The binder covered a mostly helical surface of its target, a bacterial four-helix bundle protein, where hydrophobic and aromatic side chains lay among serines and a lysine. The binder was an antibody Fv, with a heavy chain (HC) and a light chain (LC), each numbered sequentially rather than by an antibody convention. All structures and effects on binding came from computed models of the complex, not from measurement.

Target sequence: MKEESIIQKKSFAFAIEIYHLSKQLVAKKQFSIADQILRSGTSIGANVEEGHGGHSLKEFSLRISTAYKEAGETRYWLKLLMATGSLSEDQAGKLRTLSLEP

Starting design: VH: DVKLVESGGGLVKLGGSLKLSCAASGFTLSSYLMSWVRQTPEKRLELVAVIFFDGITKYYPDTVKGRFTISRDNAQNTLYLQMSSLKSEDTALYYCARIDQEEGFYIDYWGQGTTLTVSS VL: DVVMTQTPLSLPVSLGDQASISCRSSQSLVDSDGDNYLHWYLQKPGQSPKLLIYKASERASGVPDRFSGSGSGTDFTLKISRVEAEDLGVYFCSQTYTLPITFGGGTKLEIK

Co-folded model of the target and the binder:
């Protein structure tokens, strides 16, 4: 088995936490933002995984760049959820620890 | 003007450790793929490490994986190479190198290099 | 790892001669857009390497037109139409198609 990179491990752990948050939002009937954050938040890991598929440096770099952009979108949604009281400080802290950013 | 200035080289015993620095000026370090490339006494060039623009994604060839760590300090615009478990084959001139990710990932700027000598 | 093989290892010339250096890769360096991820560097005595040609045939800024690169896939050539004293040094080819970035063994251009 090939060893996973740090970015692969972090991005997958992040996707799991986004999945749980999405379920919470659905339970509160916040369907639109639940869908948006699930899509952007899990796309981070999906792009990281595709980039690590043994492709050219060009393709690898493109996938990392795309994952980085998806992380930015996800950060925006998290910021919105914090500002509107739909995200607890505990969940925000957990997601920050797993973020591909800082 | 783009400048890369390496420092921290020296004489180290087998199994020892050393940290190299590269001060960058004339550009923002975090906007580029950055690398360390070494030139052996036989004059061969070898990639040692790459750090991507996200500051998290890194690459090491098998010859140094687990022993070397590339990192950067965005506030000081400085690139680092932490080396440990040094072997005689690590003796080389170490260059800080900027990679142009727009036009083919070639190295567009090299520093002057800093020398590591590993002795028994 | 992609192996880069340069020939010759040493190329003695007279000033004004044409010089030709070959670089062969162990796998294709061309991408789906037709770009070849093969580059040439010149290391003059006592200096760091400097970019000469990128993507097989594109001259870097400030490189005289007496330097030309050609080839595709696995076979590449650097030509110098009229060698000048400032052209002396070691020439390296390098591929960036895949990691690790790898380099040829170098060709020393020197006076007969």
């Amino acid at each position: 088995m090939k060893e996973e990179s740090i970015i692969q491990k972090k991005s997958f752990a992040f996707a799991i936490e986004i999945y749980h948050l999405s379920k919470q939002l659905v339970a509160k009937k916040q369907f639109s933002i639940a869908d948006q954050i699930l899509r952007s938040g899990t796309s981070i890991g999906a792009n990281v995984e595709e980039g690590h598929g043994g492709h050219s440096l060009k393709e690898f770099s493109l996938r990392i760049s795309t994952a980085y952009k998806e992380a930015g979108e996800t950060r925006y949604w998290l910021k919105l959820l914090m500002a509107t009281g739909s995200l607890s400080e505990d969940q925000a802290g957990k997601l920050r620890t797993l973020s591909l950013e800082p | 003007d783009v400048k890369l200035v390496e420092s921290g080289g020296g004489l180290v015993k087998l199994g020892g450790s050393l940290k190299l620095s590269c001060a960058a000026s004339g550009f923002t370090l975090s906007s580029y793929l950055m690398s360390w490339v070494r030139q052996t006494p036989e004059k061969r060039l070898e990639l040692v490490a790459v750090i991507f623009f996200d500051g998290i994604t890194k690459y090491y060839p098998d010859t140094v994986k687990g022993r070397f760590t590339i990192s950067r300090d965005n506030a000081q615009n400085t690139l680092y190479l932490q080396m440990s478990s040094l072997k005689s084959e690590d003796t080389a001139l170490y260059y800080c190198a900027r990679i142009d990710q727009e036009e083919g990932f070639y190295i567009d700027y090299w520093g002057q290099g800093t020398t590591l000598t590993v002795s028994s | 790892d992609v192996v880069m093989t340069q020939t010759p290892l040493s190329l003695p010339v007279s000033l004004g001669d044409q010089a030709s250096i070959s670089c062969r890769s162990s796998q294709s360096l061309v991408d789906s857009d037709g770009d070849n991820y093969l580059h040439w560097y010149l290391q003059k005595p006592g200096q760091s390497p400097k970019l000469l040609i990128y993507k097989a045939s594109e001259r870097a800024s400030g490189v005289p037109d007496r330097f030309s690169g050609s080839g595709s896939g696995t076979d590449f050539t650097l030509k110098i139409s009229r060698v000048e004293a400032e052209d002396l040094g070691v020439y390296f080819c390098s591929q960036t198609y895949t990691l690790p970035i790898t380099f040829g063994g170098g060709t020393k251009l020197e006076i007969k």

At the start, CDR-H2 lay along the target helix from L57 to Y68, while CDR-H3 and the LC gathered around target S56, L57 and K58. Each trial was made from, and compared with, the best design so far, called the reference.

The first trial combined HC F105→W + LC T98→E. F105, in CDR-H3, had packed against target L57, K58 and S61, while T98, in CDR-L3, grazed target H55 and L57. The variant scored far below the reference, and no reliable binding arrangement emerged. The larger ring may have been too bulky, or the new charge poorly placed.

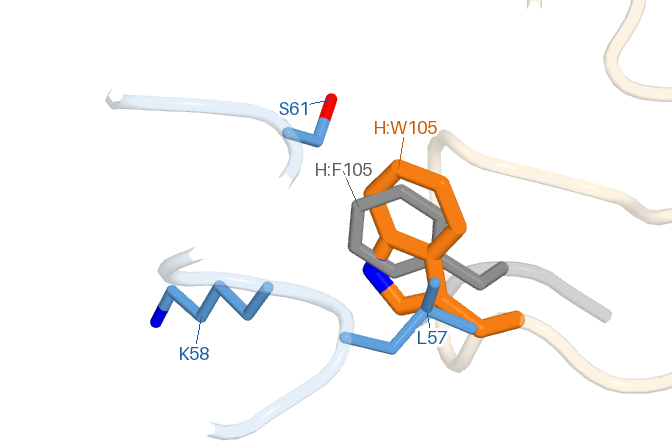
HC F105→W beside target L57, K58 and S61, with the old side chain in gray, the new in orange and the target in blue. Dashes in these pictures mark polar contacts in a single prediction; the text counts only contacts that most of the models share.

Trial 2 changed CDR-L3 with LC T96→I + L99→D. T96 had only brushed target L57, whereas L99 rested against it. Predicted binding was greatly reduced, and the complex could not be modelled with confidence. A carboxylate beside a leucine would lose water without gaining a polar partner, a plausible cause, though the isoleucine could have contributed.

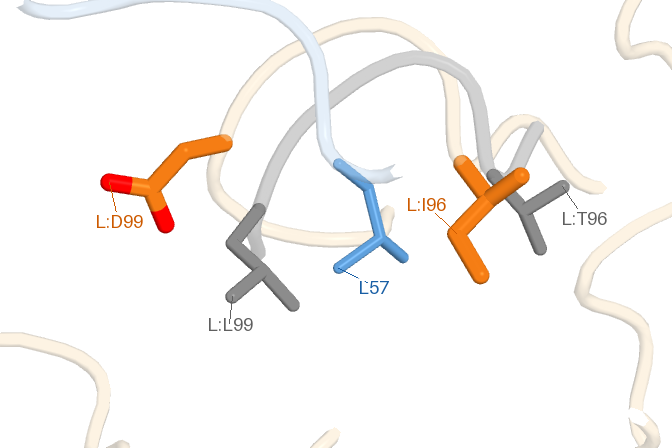
LC L99→D and T96→I near target L57, with the variant superimposed on the earlier design's pose.

In trial 3 the mutations were HC L33→Q + F53→W. L33, in CDR-H1, had no persistent target contact, and F53, in CDR-H2, lay against target I64 and S65. The modelled interface improved, and this variant became the reference. W53 now packed against target Y68 and P102, and HC D54 gained a hydrogen bond to Y68, although HC F52 lost target S61 and HC I56 lost target L100. Q33 made no lasting contact, so the broad indole meeting tyrosine and proline rings was the likelier, though unproven, explanation.

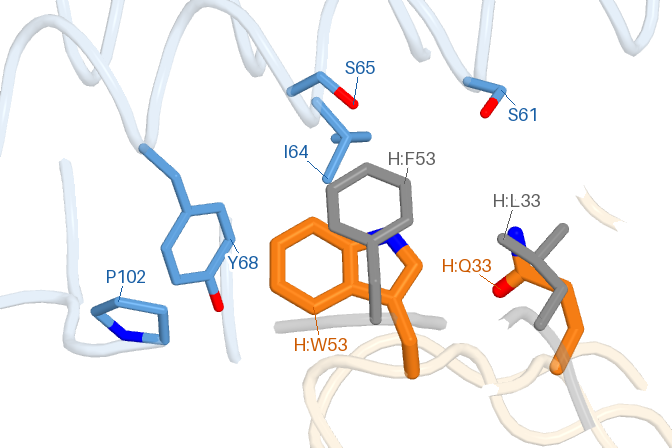
HC F53→W and L33→Q with target S61, I64, S65, Y68 and P102.

Trial 4 introduced HC W53→Y + HC T57→Y + LC Y97→I. W53 had contacted target Y68 and P102, and T57 target F60. Y97, in CDR-L3, had packed against target S56 and formed a backbone-to-backbone hydrogen bond with target L57. The result fell far below the reference, with no dependable placement of the binder. Crowding at HC 57 or loss of the LC ring might have been responsible.

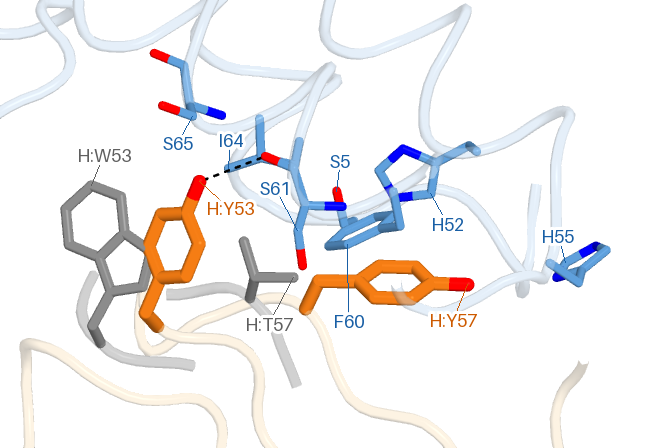
HC W53→Y and T57→Y with target residues including F60, S61, I64 and S65.

Next came HC F52→Y + LC Y97→G + LC T98→S. F52, in CDR-H2, had lain against target L57 and F60, Y97 against target S56 and the L57 backbone, and T98 loosely by target H55 and L57. The modelled interface deteriorated sharply. Y52 kept the same partners, but G97 only skimmed S56 and lacked the backbone hydrogen bond, S98 just reached H55, and HC W53 lost target P102. Glycine can make backbone hydrogen bonds, so the tyrosine may have been holding the loop in position.

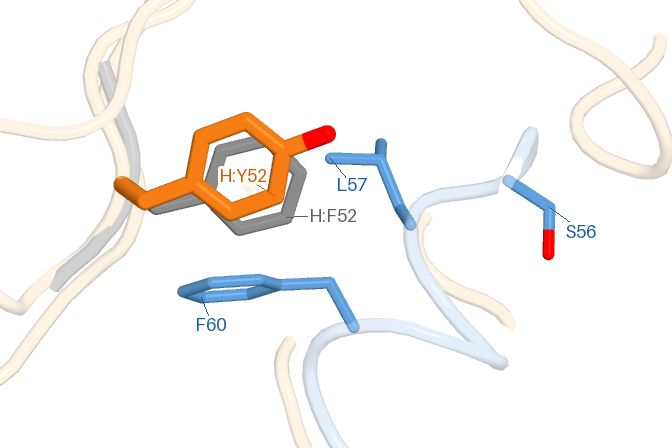
HC F52→Y near target S56, L57 and F60, with the old binder superimposed on the new pose.

Trial 6 brought together HC F105→R + LC Y37→I + LC Y97→F. F105 had covered target L57, K58 and S61, Y37 in CDR-L1 had grazed K58, and Y97 had met target S56 and L57. Predicted binding dropped steeply, and the binder's position was left uncertain. Arginine would have put positive charge beside the target lysine, although the other mutations could not be cleared.

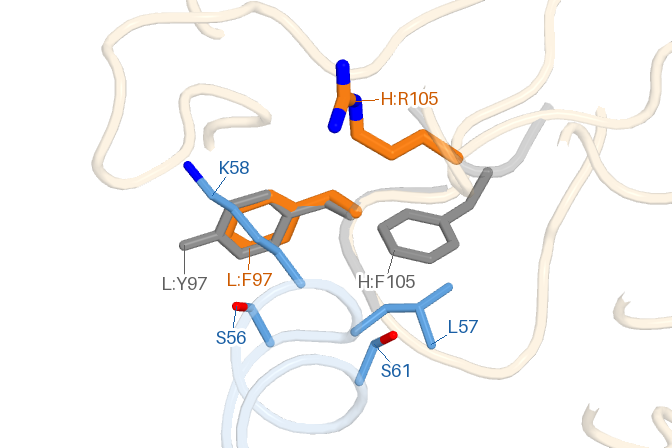
HC F105→R and LC Y97→F near target S56, L57, K58 and S61, with the variant superimposed on the earlier design's pose.

Trial 7 reworked CDR-H2 with HC F52→K + W53→V + T57→L. F52 had touched target L57 and F60, W53 target Y68 and P102, and T57 target F60. This design scored far below the reference and yielded no trustworthy complex. Removing both rings and bringing a charge to a hydrophobic patch probably left the loop a poor match for the helix.

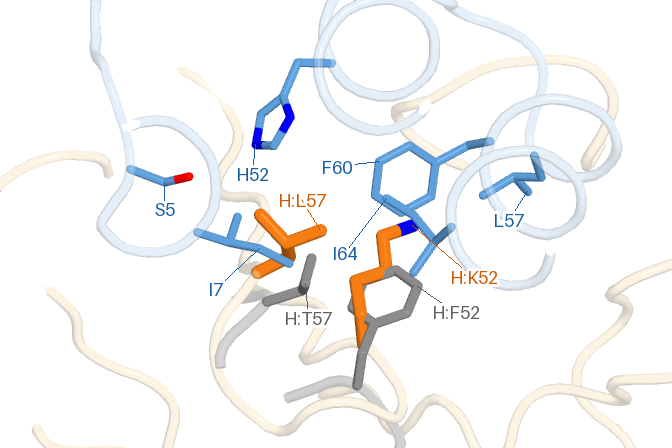
HC T57→L and F52→K with target residues including L57, F60 and I64.

The mutations in trial 8 were LC Y37→L + L99→F. Y37 had been in slight contact with target K58, and L99 had packed against target L57. Predicted binding was reduced. F99 still met L57, but L37 had no regular partner. LC D35 gained a salt bridge to K58, while HC F105 lost its packing there and HC I56 lost target I7. The added ion pair apparently did not make up for the lost packing.

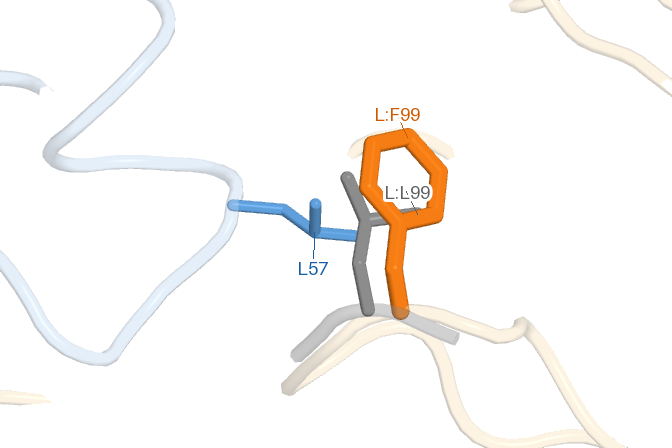
LC L99→F beside target L57.

Trial 9 tested HC W53→H + LC D31→E + LC L99→I. W53 had rested on target Y68 and P102, D31 in CDR-L1 had formed a salt bridge with target K58, and L99 had met target L57. The modelled interface deteriorated. H53 contacted target S65 and Y68, E31 hydrogen-bonded to target S56 and merely packed against K58, and I99 reached both L57 and target F60. HC Q33 and F52 gained contacts, but HC D54 lost its hydrogen bond to Y68 and HC I56 lost target I7. The smaller ring may have supported CDR-H2 less well.

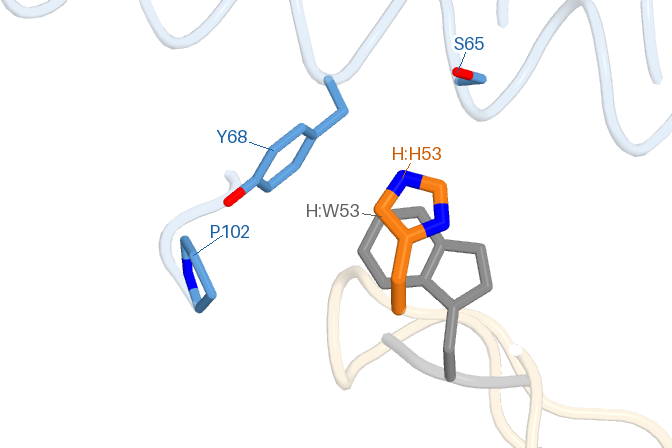
HC W53→H with target S65, Y68 and P102.

Trial 10 paired HC I56→M + LC V30→L. I56, in CDR-H2, had packed against target I6 and I7, while V30, in CDR-L1, had no consistent target contact. The variant scored above the reference and replaced it. M56 kept both isoleucines, and L30 remained off the interface. HC Q33 gained a hydrogen bond to target S61, HC F52 added packing on S61, and HC T57 reached target I64. Flexible, unbranched methionine perhaps let the loop settle closer, though its effect was not isolated.

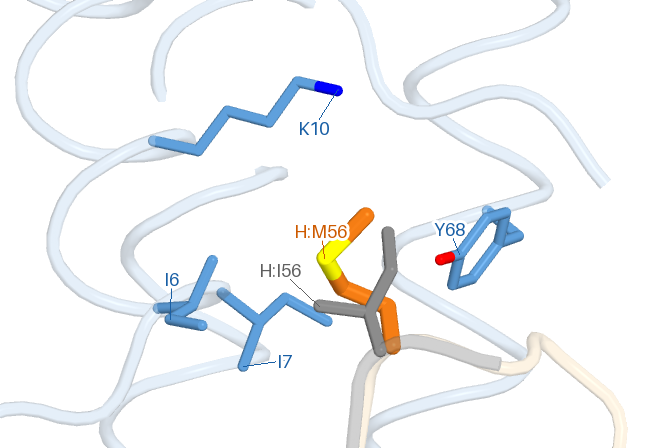
HC I56→M with target I6, I7, K10 and Y68.

In trial 11 the changes were HC F52→L + W53→N + F105→E. In the new reference, F52 had touched target F60, S61 and I64, W53 target S65 and Y68, and F105 target L57, K58 and S61. Predicted binding was much reduced. L52 and E105 both lost S61, N53 held no stable contact, and E105 formed no salt bridge with K58. HC I99 gained L57 and LC Y37 hydrogen-bonded to K58, but LC Y97 lost target S56 and its backbone bond. The smaller side chains probably could not replace the rings' broad surfaces.

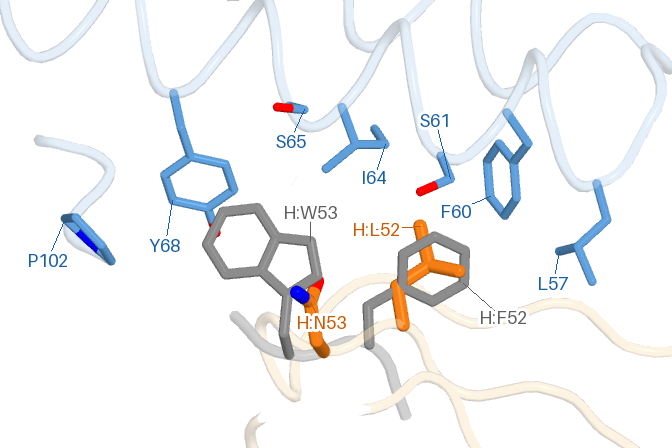
HC F52→L and W53→N with target L57, F60, S61, I64, S65, Y68 and P102.

Trial 12 joined HC F52→I + LC Y37→L. F52 had spanned target F60, S61 and I64, and Y37 had brushed target K58. The score fell far below that of the reference. I52 retained only F60, and L37 made no lasting contact. HC W53 picked up I64 and HC I99 target L57, but LC Y97 again lost its packing and backbone bond. Losing either ring may have shifted the binder enough to loosen CDR-L3.

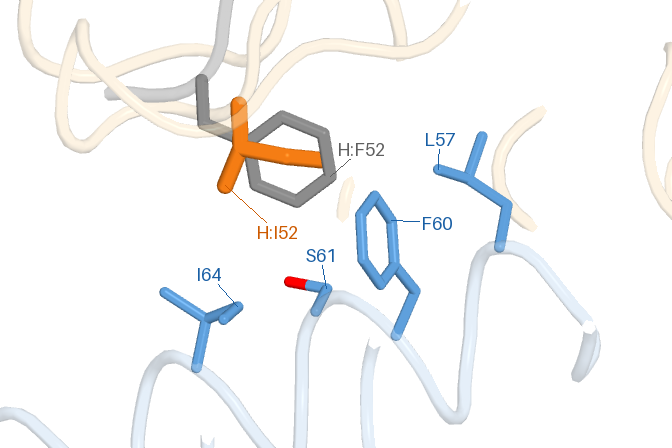
HC F52→I with target L57, F60, S61 and I64.

Trial 13 consisted of HC Q33→F + HC I107→M + LC T96→S. Q33 had hydrogen-bonded to target S61, I107 in CDR-H3 had no regular target contact, and T96 had grazed target L57. The modelled interface improved, making this the reference. F33 packed against S61, which HC F52 relinquished, while M107 and S96 changed little in their contacts. LC T98 gained a hydrogen bond to the backbone of target H55, and LC I101 packed against L57. The ring may have filled space better than glutamine, or the other mutations may have helped seat CDR-L3.

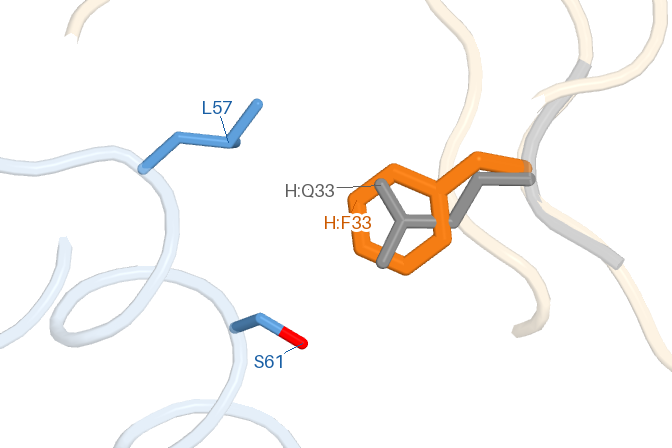
HC Q33→F near target L57 and S61.

Trial 14 made LC D33→S + S96→A. D33, in CDR-L1, had formed a salt bridge with target K58, and S96 had lightly touched target L57. Predicted binding was essentially unchanged, so the reference stayed. S33 only grazed K58, and A96 still brushed L57. The remaining bridge from LC D31 may have been enough.

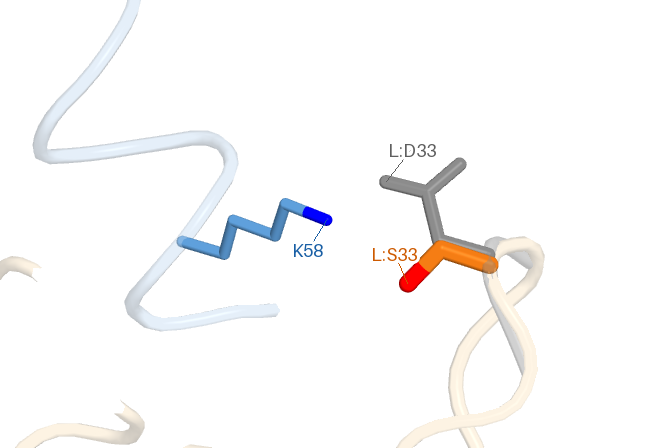
LC D33→S beside target K58.

Trial 15 applied LC D31→S + T98→S. D31 had been salt-bridged to target K58, and T98 hydrogen-bonded to the backbone of target H55. The variant scored about level with the reference, which was kept. S31 had no persistent contact, and S98 only skimmed H55 and target L57. These polar bonds probably added little net benefit, since water competes for such groups and LC D33 remained beside the lysine.

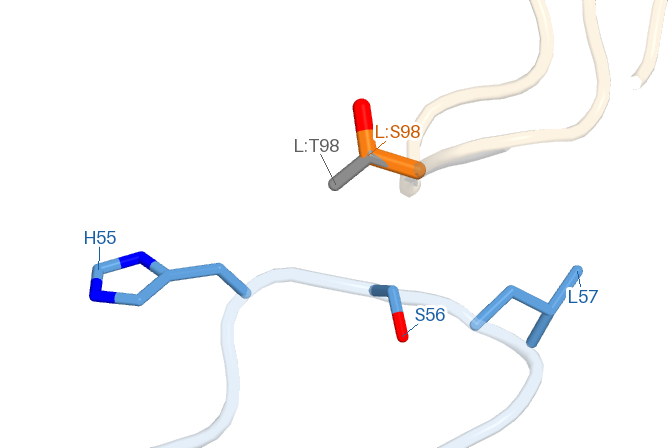
LC T98→S with target H55, S56 and L57.

The best design came from trial 13 and scored far above the start, with a confidently predicted interface. It carried HC L33→F + F53→W + I56→M + I107→M and LC V30→L + T96→S.

Final design: VH: DVKLVESGGGLVKLGGSLKLSCAASGFTLSSYFMSWVRQTPEKRLELVAVIFWDGMTKYYPDTVKGRFTISRDNAQNTLYLQMSSLKSEDTALYYCARIDQEEGFYMDYWGQGTTLTVSS VL: DVVMTQTPLSLPVSLGDQASISCRSSQSLLDSDGDNYLHWYLQKPGQSPKLLIYKASERASGVPDRFSGSGSGTDFTLKISRVEAEDLGVYFCSQSYTLPITFGGGTKLEIK

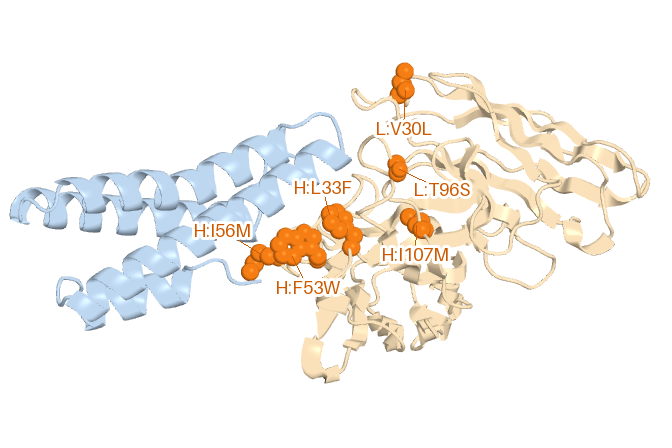
The whole final complex, with the target in pale blue, the binder in pale orange and side chains that differ from the start as orange spheres.

The predictions favored broad aromatic packing along the target helix: HC F52 on target F60 and I64, HC F33 on S61, HC F105 on L57, K58 and S61, and HC W53 on Y68 and P102. Around these, they favored HC D54 hydrogen-bonding to target Y68, a compact HC T57, and flexible HC M56 against target I6, I7 and K10. Target L57 was best served by hydrophobic neighbors, LC L99 and I101, with LC Y97 bonding to its backbone. Either LC D31 or D33 could be spared at target K58, though removing both was untested.

Because mutations came in groups, individual preferences remained inferences. On that footing, the predictions argued against placing charges on the hydrophobic patch, shrinking the rings at HC 52 and 53, and replacing HC F105, LC Y37 or LC Y97.